# Antibody substitutions against a Shinella HEAT repeat protein

The target is a HEAT repeat protein from Shinella: MNRSYWSRPVTFETTTLGVYRTISSTAEAARVLLDDWPVDEGAAWSVAQQKCLVALEGGIDHEEARQAFLKAAEEAGVFVRDS

The starting antibody Fv: VH: EVQLVESGGGLVQPGGSLRLSCAASGFTFSDYDMNWVRQAPGKGLEWVGEIKNDLNFYTTHYAESVKGRFTISRDDSKNSLYLQMNSLKTEDTAVYYCARYVIEINEGGYLVQYFDPWGQGTTVTVSS VL: DIVMTQTPLSLSVTPGQPASISCKSSQSITHNDEHNMLNWVLQKPGQSPQRLIYEGSNRHSGVPDRFSGSGSGTDFTLKISRVEAEDVGVYYCMQYYDDITFGQGTKLEIK

The two are predicted to dock like this:
Amino acid sequence: MNRSYWSRPVTFETTTLGVYRTISSTAEAARVLLDDWPVDEGAAWSVAQQKCLVALEGGIDHEEARQAFLKAAEEAGVFVRDS
Amino acid sequence: EVQLVESGGGLVQPGGSLRLSCAASGFTFSDYDMNWVRQAPGKGLEWVGEIKNDLNFYTTHYAESVKGRFTISRDDSKNSLYLQMNSLKTEDTAVYYCARYVIEINEGGYLVQYFDPWGQGTTVTVSS
Amino acid sequence: DIVMTQTPLSLSVTPGQPASISCKSSQSITHNDEHNMLNWVLQKPGQSPQRLIYEGSNRHSGVPDRFSGSGSGTDFTLKISRVEAEDVGVYYCMQYYDDITFGQGTKLEIK
């Protein structure tokens, strides 16, 4: 249950061109989706927020939240350099 | 020099309370998760619990043996970690170490996690 | 909880001879069959614990190359090719796959 950090981080381009951020946990992903995301709509974006919340409450594997974050990035056109 | 110094240990009766402190220096304390690990006399190491950094919402997790009785907190402005121990039992008798939790990305892209450094420890004795 | 079982619990070694310590987990602690979420920690007499091996097999900075770690899944081994007096202490395996748990420790002594 308490595997707070992802086994593999995600590195993605922020809303500032050429500036990259690396996140390593569901908590970090949730913060990015809420505060620093380029859009505020989308099915994958909504699913990622929900999966992050459920994972933080212990309801699903944190890897599911990580995968949902990656799908939200694909949907929003957020460039993922390493995942 | 990266240092962790525990204090606040002592003799307490069963059912009592005690508050341990860990003072950090030589690194950016707010960037790191922090942990408590204990060692009963003549016994091995036992993880007590953790507190995450601000980026991870300061969430705490505890070993089952202490859940509901112990509370971990931190004050990043004072570079300090705390362990509040309530309803103490004789089996809580141990040396208590604080330890910094280091996270690095290896060449394969995986998160490597380990304790470094450990403090010198502070002794808690729970005895009638 | 993931139980970490070390064997032997104590060993006594003539200087210059090898030592081998086993650590077994109650379930796999290897993610994606690639990432061993296991560390080895050394506590020398009268000292605090200190880092030794990370990811099952990688030496931390300053650790002599006579120390080696191997294994995956549920079975891990720490070896010392030629034991020296400074290697005396208690060796713990530690997993961080789910919560953090330590093995019972293996006390290494010199004959």

Every structure and effect described here is a computer prediction, not a measurement.

## HC leucine 111 to tyrosine

HC Leu111 (numbering runs sequentially along the heavy chain, HC, and light chain, LC) rests against target Ser7, Pro9 and Ser24, and shares a backbone hydrogen bond with Ser7. Is predicted binding weaker or stronger with tyrosine?

Far weaker. The mutant cannot be placed reliably on the target, perhaps because the ring is too bulky for this spot. Leucine stays.

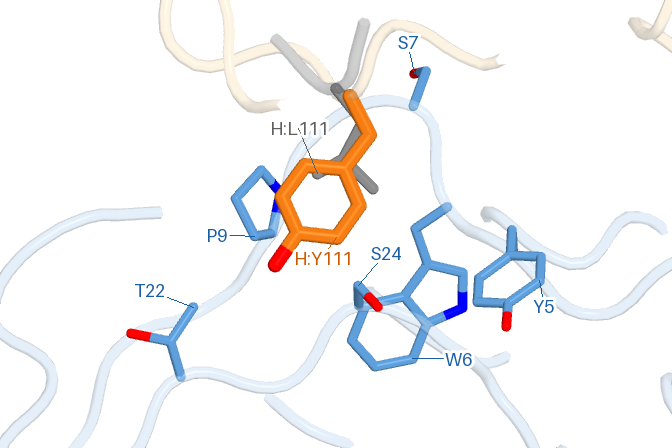
HC leucine 111 (gray) to tyrosine (orange), with target residues including Ser7, Pro9 and Ser24 in blue. These views use one predicted model apiece and draw its polar contacts as dashes; the text follows the consensus of the predictions, so the two can differ.

## LC histidine 31 to glutamate

LC His31, in CDR-L1, touches target Ser7. Does glutamate favor or disfavor complex formation?

It is predicted to favor it, and the substitution is kept. Glu31 still touches Ser7 and adds a salt bridge to target Arg3, which also gains a hydrogen bond from the LC Tyr97 backbone. Charge pairing is the likely benefit.

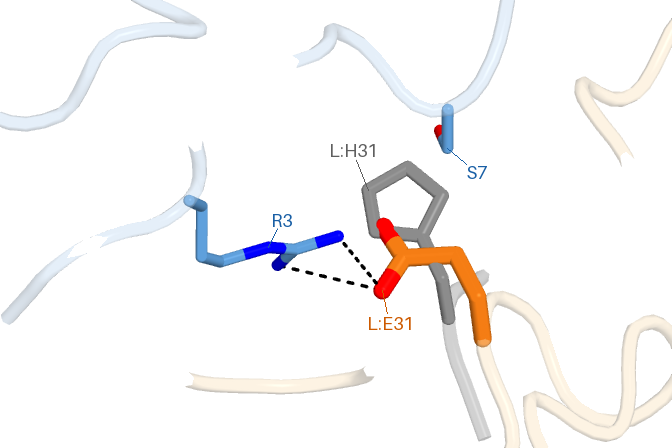
LC histidine 31 to glutamate, with target Arg3 and Ser7.

## HC glycine 109 to tyrosine

HC Gly109, in CDR-H3, only grazes target Ser7, Arg8 and Pro9. How would tyrosine change engagement?

It strengthens predicted engagement and is carried forward. Tyr109 lies against target Arg8, Pro9, Asp82 and Ser83 and hydrogen-bonds to Thr11. Covering surface that glycine cannot reach appears to outweigh a lost hydrogen bond between LC Asp99 and target Asn2.

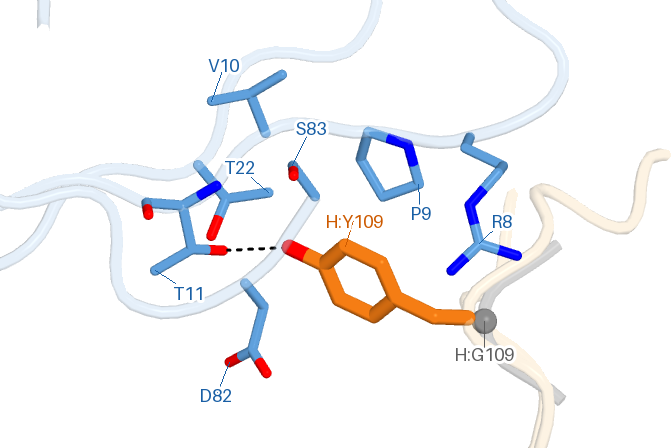
HC glycine 109 to tyrosine, with target Arg8, Pro9, Thr11, Asp82 and Ser83.

## LC aspartate 98 to leucine

LC Asp98, in CDR-L3, brushes target Met1, Asn2 and Arg3. Does the leucine mutant show higher predicted affinity than the best design so far?

No, it is comparable, and aspartate stays. Leucine only skims Met1 and Arg3, probably too lightly to matter.

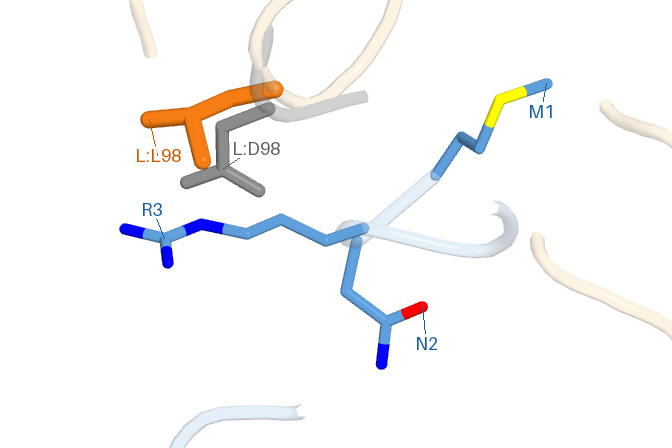
LC aspartate 98 to leucine, with target Met1, Asn2 and Arg3.

## HC glycine 108 to glutamate

The HC Gly108 backbone hydrogen-bonds to target Arg8. Weaker or stronger with glutamate?

Neither, by prediction, so glycine remains. The bond survives, as suits a contact that needs no side chain, and glutamate finds no additional partner.

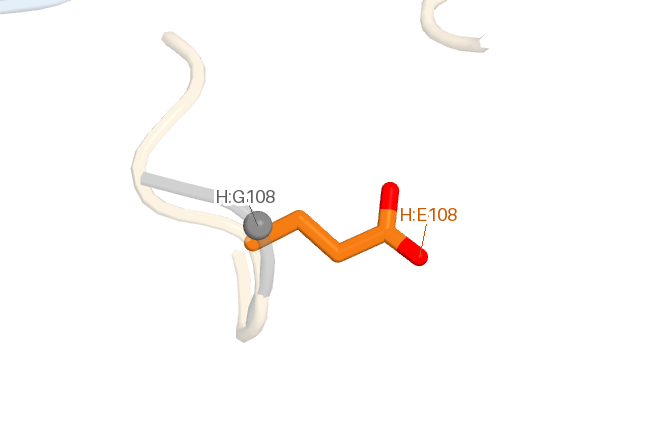
HC glycine 108 to glutamate, with no target residue close enough to draw.

## HC asparagine 56 to valine

HC Asn56, in CDR-H2, hydrogen-bonds to target Tyr5, Ser25 and Glu28. Is complex formation favored or disfavored by valine?

Disfavored in the prediction, so asparagine stays. Valine touches target Tyr5 and Ala27, but its nonpolar side chain cannot make those bonds, which probably explains the decline. Elsewhere, HC Leu111 gains contact with Tyr5, while HC Lys52 loses its hydrogen bond to target Ser4.

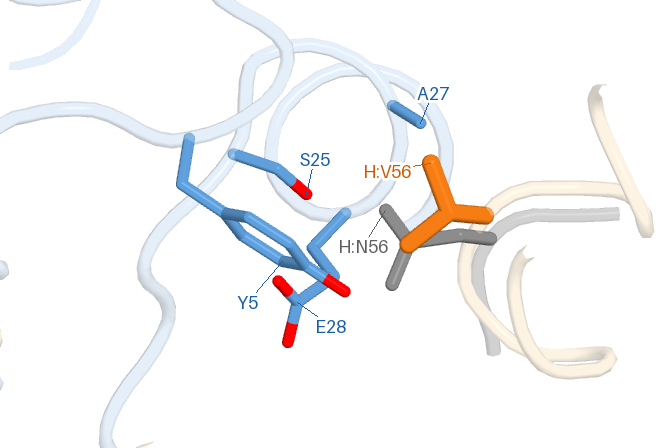
HC asparagine 56 to valine, with target Tyr5, Ser25, Ala27 and Glu28.

## LC aspartate 99 to leucine

LC Asp99 pairs backbone to backbone with target Asn2. What would leucine do to engagement?

Computed engagement is essentially unchanged, and leucine is not adopted. It keeps the backbone bond and leans on Asn2, while HC Lys52 settles against target Ser4. These gains may be offset by lost hydrogen bonds from HC Asn56 to target Glu28 and LC Tyr97 to target Arg3.

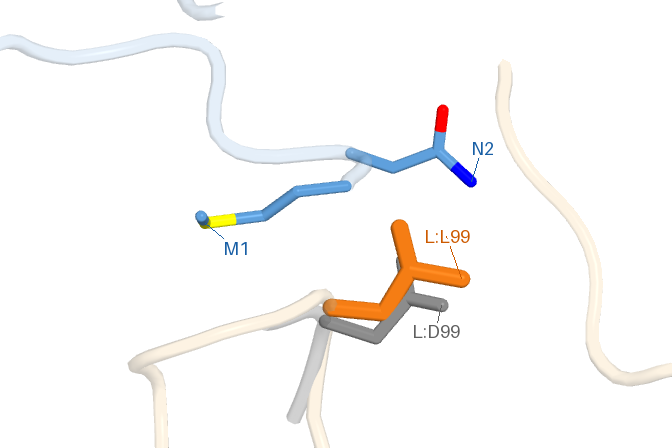
LC aspartate 99 to leucine, with target Met1 and Asn2.

## HC isoleucine 103 to glutamine

HC Ile103, in CDR-H3, sits against target Tyr5. Does glutamine enhance predicted affinity?

Yes, and this mutant becomes the best design so far. Gln103 also sits against Tyr5, so its own contacts do not explain the gain. The effect may be indirect: HC Leu111 now reaches Tyr5, HC Tyr109 hydrogen-bonds to the target's Pro9 backbone, and LC Tyr97 adds a hydrogen bond to target Arg3.

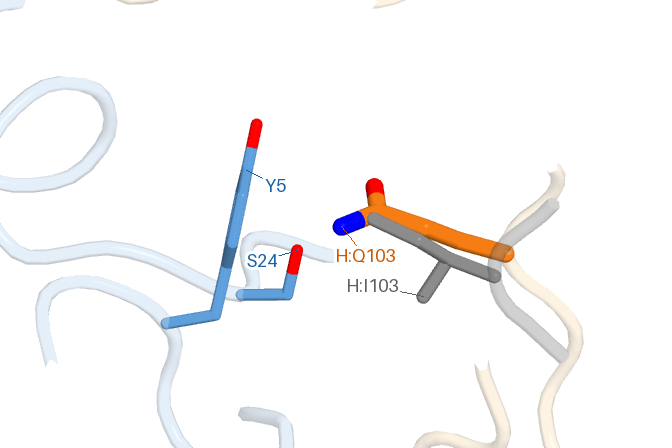
HC isoleucine 103 to glutamine, with target Tyr5 and Ser24.

## HC leucine 55 to valine

HC Leu55 meets a target helix, touching Glu28 and bonding through its own backbone to Arg31. Is binding expected to be weaker or stronger with valine?

Neither, and leucine is retained. Valine preserves both contacts, so a shorter side chain seems sufficient. A new hydrogen bond from LC Glu31 to target Ser7 brings no evident advantage.

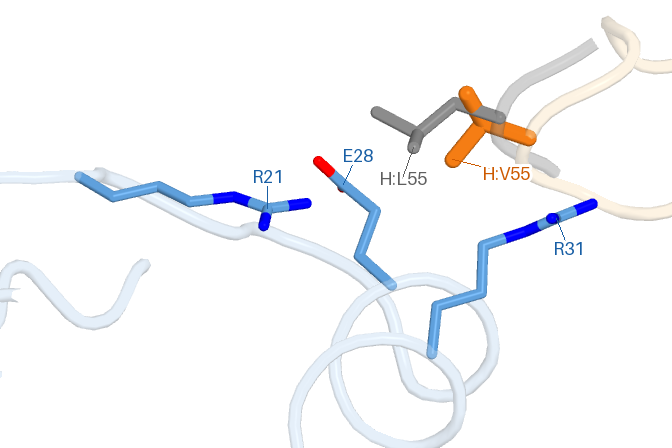
HC leucine 55 to valine, with target Arg21, Glu28 and Arg31.

## HC aspartate 33 to leucine

HC Asp33, in CDR-H1, both touches and hydrogen-bonds to target Tyr5. Does leucine favor or disfavor the complex?

The prediction strongly disfavors it, so aspartate stays. Leucine still touches Tyr5 but loses the hydrogen bond, suggesting that this tyrosine needs a polar partner here. Also lost are the packing of HC Asn56 against Tyr5 and of LC Asp98 against target Arg3, and the LC Asp99 backbone bond to target Asn2.

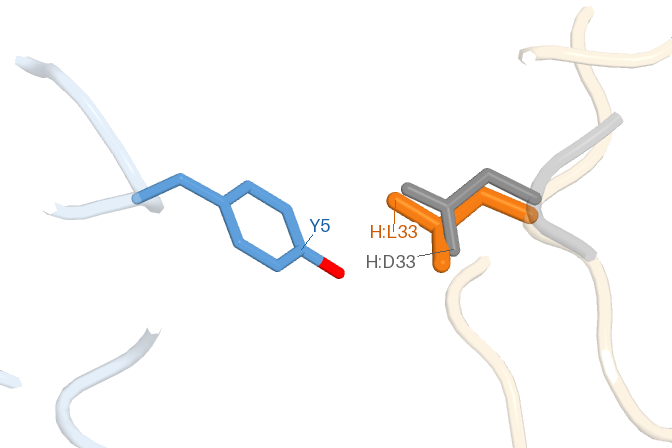
HC aspartate 33 to leucine, with target Tyr5.

## LC glutamate 31 to arginine

LC Glu31 forms a salt bridge with target Arg3 and touches Ser7. How would arginine alter engagement?

It weakens modeled engagement, and glutamate is kept. Arg31 retains the Ser7 contact and pairs with target Asp61 instead, while LC His35 gains a hydrogen bond to Ser7. However, LC Tyr97 loses its backbone bond to Arg3, and CDR-H3 loses contacts with target Ser7 and Pro9. Since glutamate outranks both histidine and arginine, a negative charge facing Arg3 seems to be what counts.

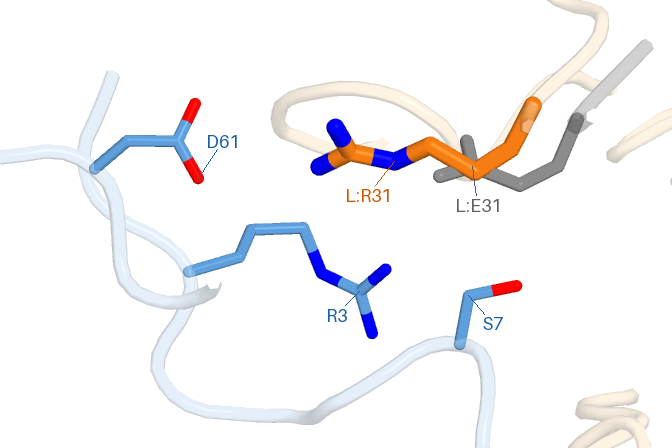
LC glutamate 31 to arginine, with target Arg3, Ser7 and Asp61.

## HC leucine 55 to alanine

HC Leu55 contacts target Glu28 and Arg31. Does the alanine mutant improve on the predicted affinity of the best design so far?

No, the two are comparable, and leucine remains. Alanine hardly reaches the target helix, and LC Asp99 loses its backbone bond to target Asn2. Together with valine, this suggests that position 55 contributes little.

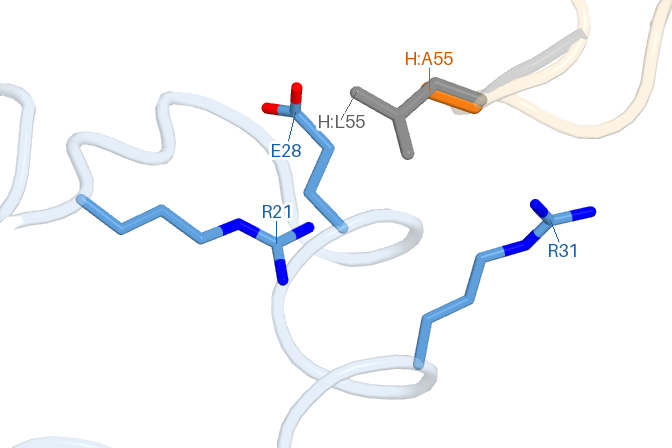
HC leucine 55 to alanine, with target Arg21, Glu28 and Arg31.

## HC glycine 108 to glutamate, alongside Gln103

With HC Gln103 in place, the HC Gly108 backbone still bonds to target Arg8. Weaker or stronger with glutamate now?

Predicted binding is again about the same, so glycine stays. The backbone bond persists, while HC Tyr109 loses its contact with Arg8 and its hydrogen bond to target Pro9 at no apparent cost.

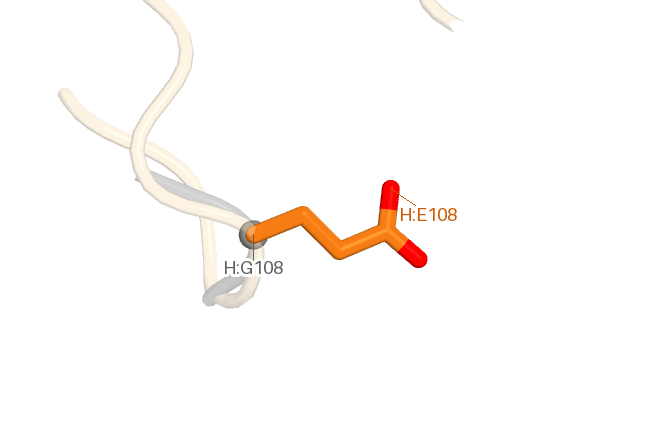
HC glycine 108 to glutamate, with no target residue near enough to show.

## LC aspartate 99 to glutamate

LC Asp99 holds target Asn2 through a backbone hydrogen bond. Is complex formation favored or disfavored by the longer glutamate?

Neither, as computed, and aspartate is retained. Glu99 makes no lasting target contact, and LC Asp98 slips off target Arg3. As with leucine, the result suggests a tolerant position.

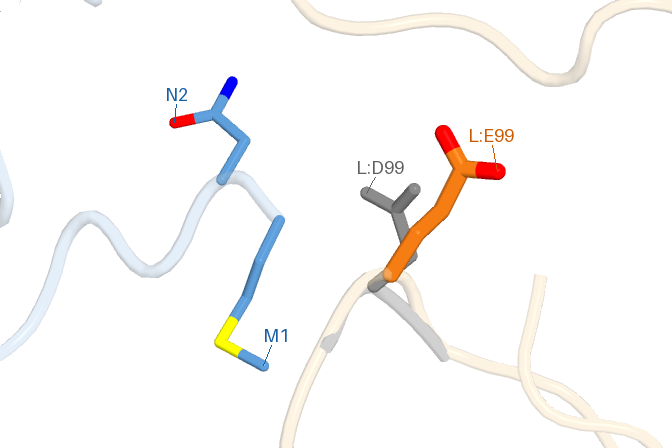
LC aspartate 99 to glutamate, with target Met1 and Asn2.

## HC asparagine 56 to valine, alongside Gln103

HC Asn56 now rests on target Tyr5 and Ala27 while hydrogen-bonding to Tyr5, Ser25 and Glu28. How does valine affect engagement in this setting?

It weakens predicted engagement again and is set aside. Valine keeps the packing but not the hydrogen bonds, reinforcing the inference that the amide matters. Meanwhile, LC Asp99 gains a hydrogen bond to target Asn2, and LC Asp98 loses contact with target Arg3.

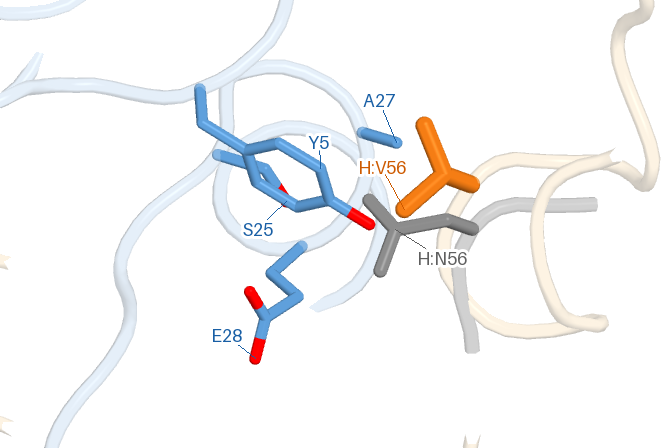
HC asparagine 56 to valine, with target Tyr5, Ser25, Ala27 and Glu28.

## HC phenylalanine 57 to leucine

HC Phe57 lies against Ala27 and Arg31 on the target helix. Is computed affinity enhanced by leucine?

No, it is similar, so phenylalanine stays. Leucine touches only Ala27. The HC Asp54 and Leu55 backbones release Arg31, and HC Asn56 leaves Ala27, suggesting that these contacts are dispensable.

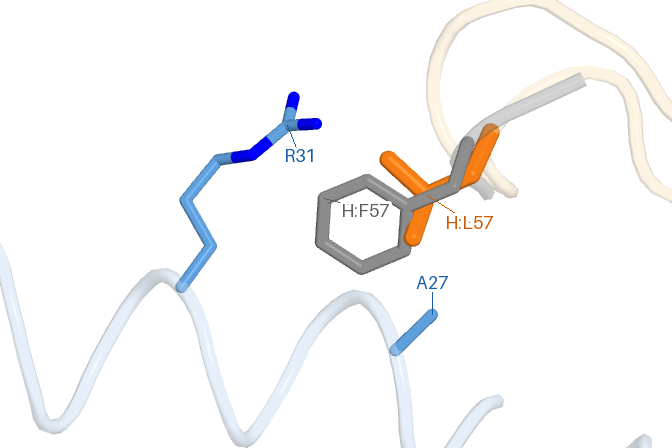
HC phenylalanine 57 to leucine, with target Ala27 and Arg31.

## HC tyrosine 109 to aspartate

HC Tyr109 covers target Arg8, Pro9, Asp82 and Ser83, with hydrogen bonds to Pro9, Thr11 and Asp82. Is predicted binding weaker or stronger with aspartate?

Weaker, so tyrosine remains. Asp109 touches and hydrogen-bonds to Ser83 alone. Like glycine, it is probably too small to span this patch.

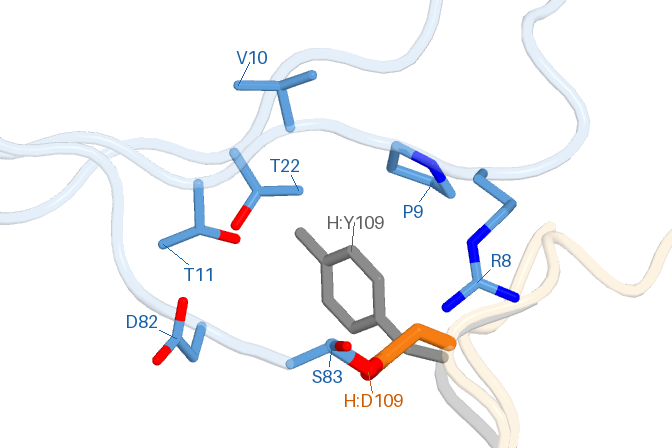
HC tyrosine 109 to aspartate, with target Arg8, Pro9, Thr11, Asp82 and Ser83.

## What this target wants from a binder

The best design overall combines LC histidine 31 to glutamate, HC glycine 109 to tyrosine and HC isoleucine 103 to glutamine. Its interface is confidently predicted and ranks far above the starting one.

Its sequence: VH: EVQLVESGGGLVQPGGSLRLSCAASGFTFSDYDMNWVRQAPGKGLEWVGEIKNDLNFYTTHYAESVKGRFTISRDDSKNSLYLQMNSLKTEDTAVYYCARYVQEINEGYYLVQYFDPWGQGTTVTVSS VL: DIVMTQTPLSLSVTPGQPASISCKSSQSITENDEHNMLNWVLQKPGQSPQRLIYEGSNRHSGVPDRFSGSGSGTDFTLKISRVEAEDVGVYYCMQYYDDITFGQGTKLEIK

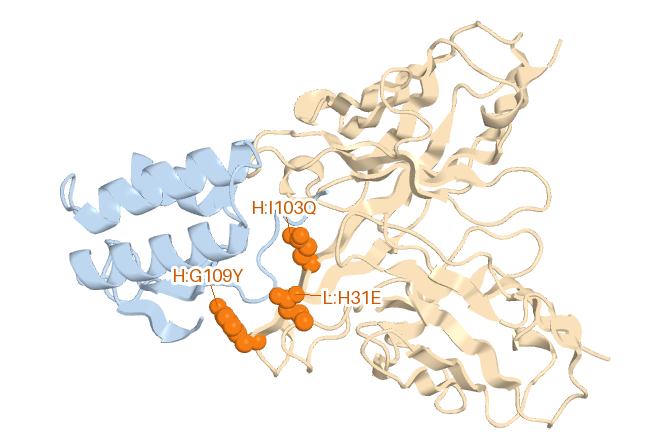
The whole complex, with the target pale blue, the binder pale orange and the substituted side chains as orange spheres.

The predictions favor a binder that grips the target's N-terminal loop, especially Arg3 through Pro9. Target Tyr5 is best served by hydrogen-bonding partners, aspartate at HC 33 and asparagine at HC 56, with glutamine preferred to isoleucine at HC 103 for less clear reasons. Glutamate at LC 31 complements target Arg3, leucine at HC 111 fits against target Ser7 and Pro9, and tyrosine at HC 109 bridges the loop and the target's C-terminus.

HC 55, 57 and 108 and LC 98 and 99 tolerate the substitutions tried without benefiting. The predictions argue against a positive charge at LC 31, a small residue at HC 109, valine at HC 56 and, most strongly, nonpolar leucine at HC 33 or bulky tyrosine at HC 111.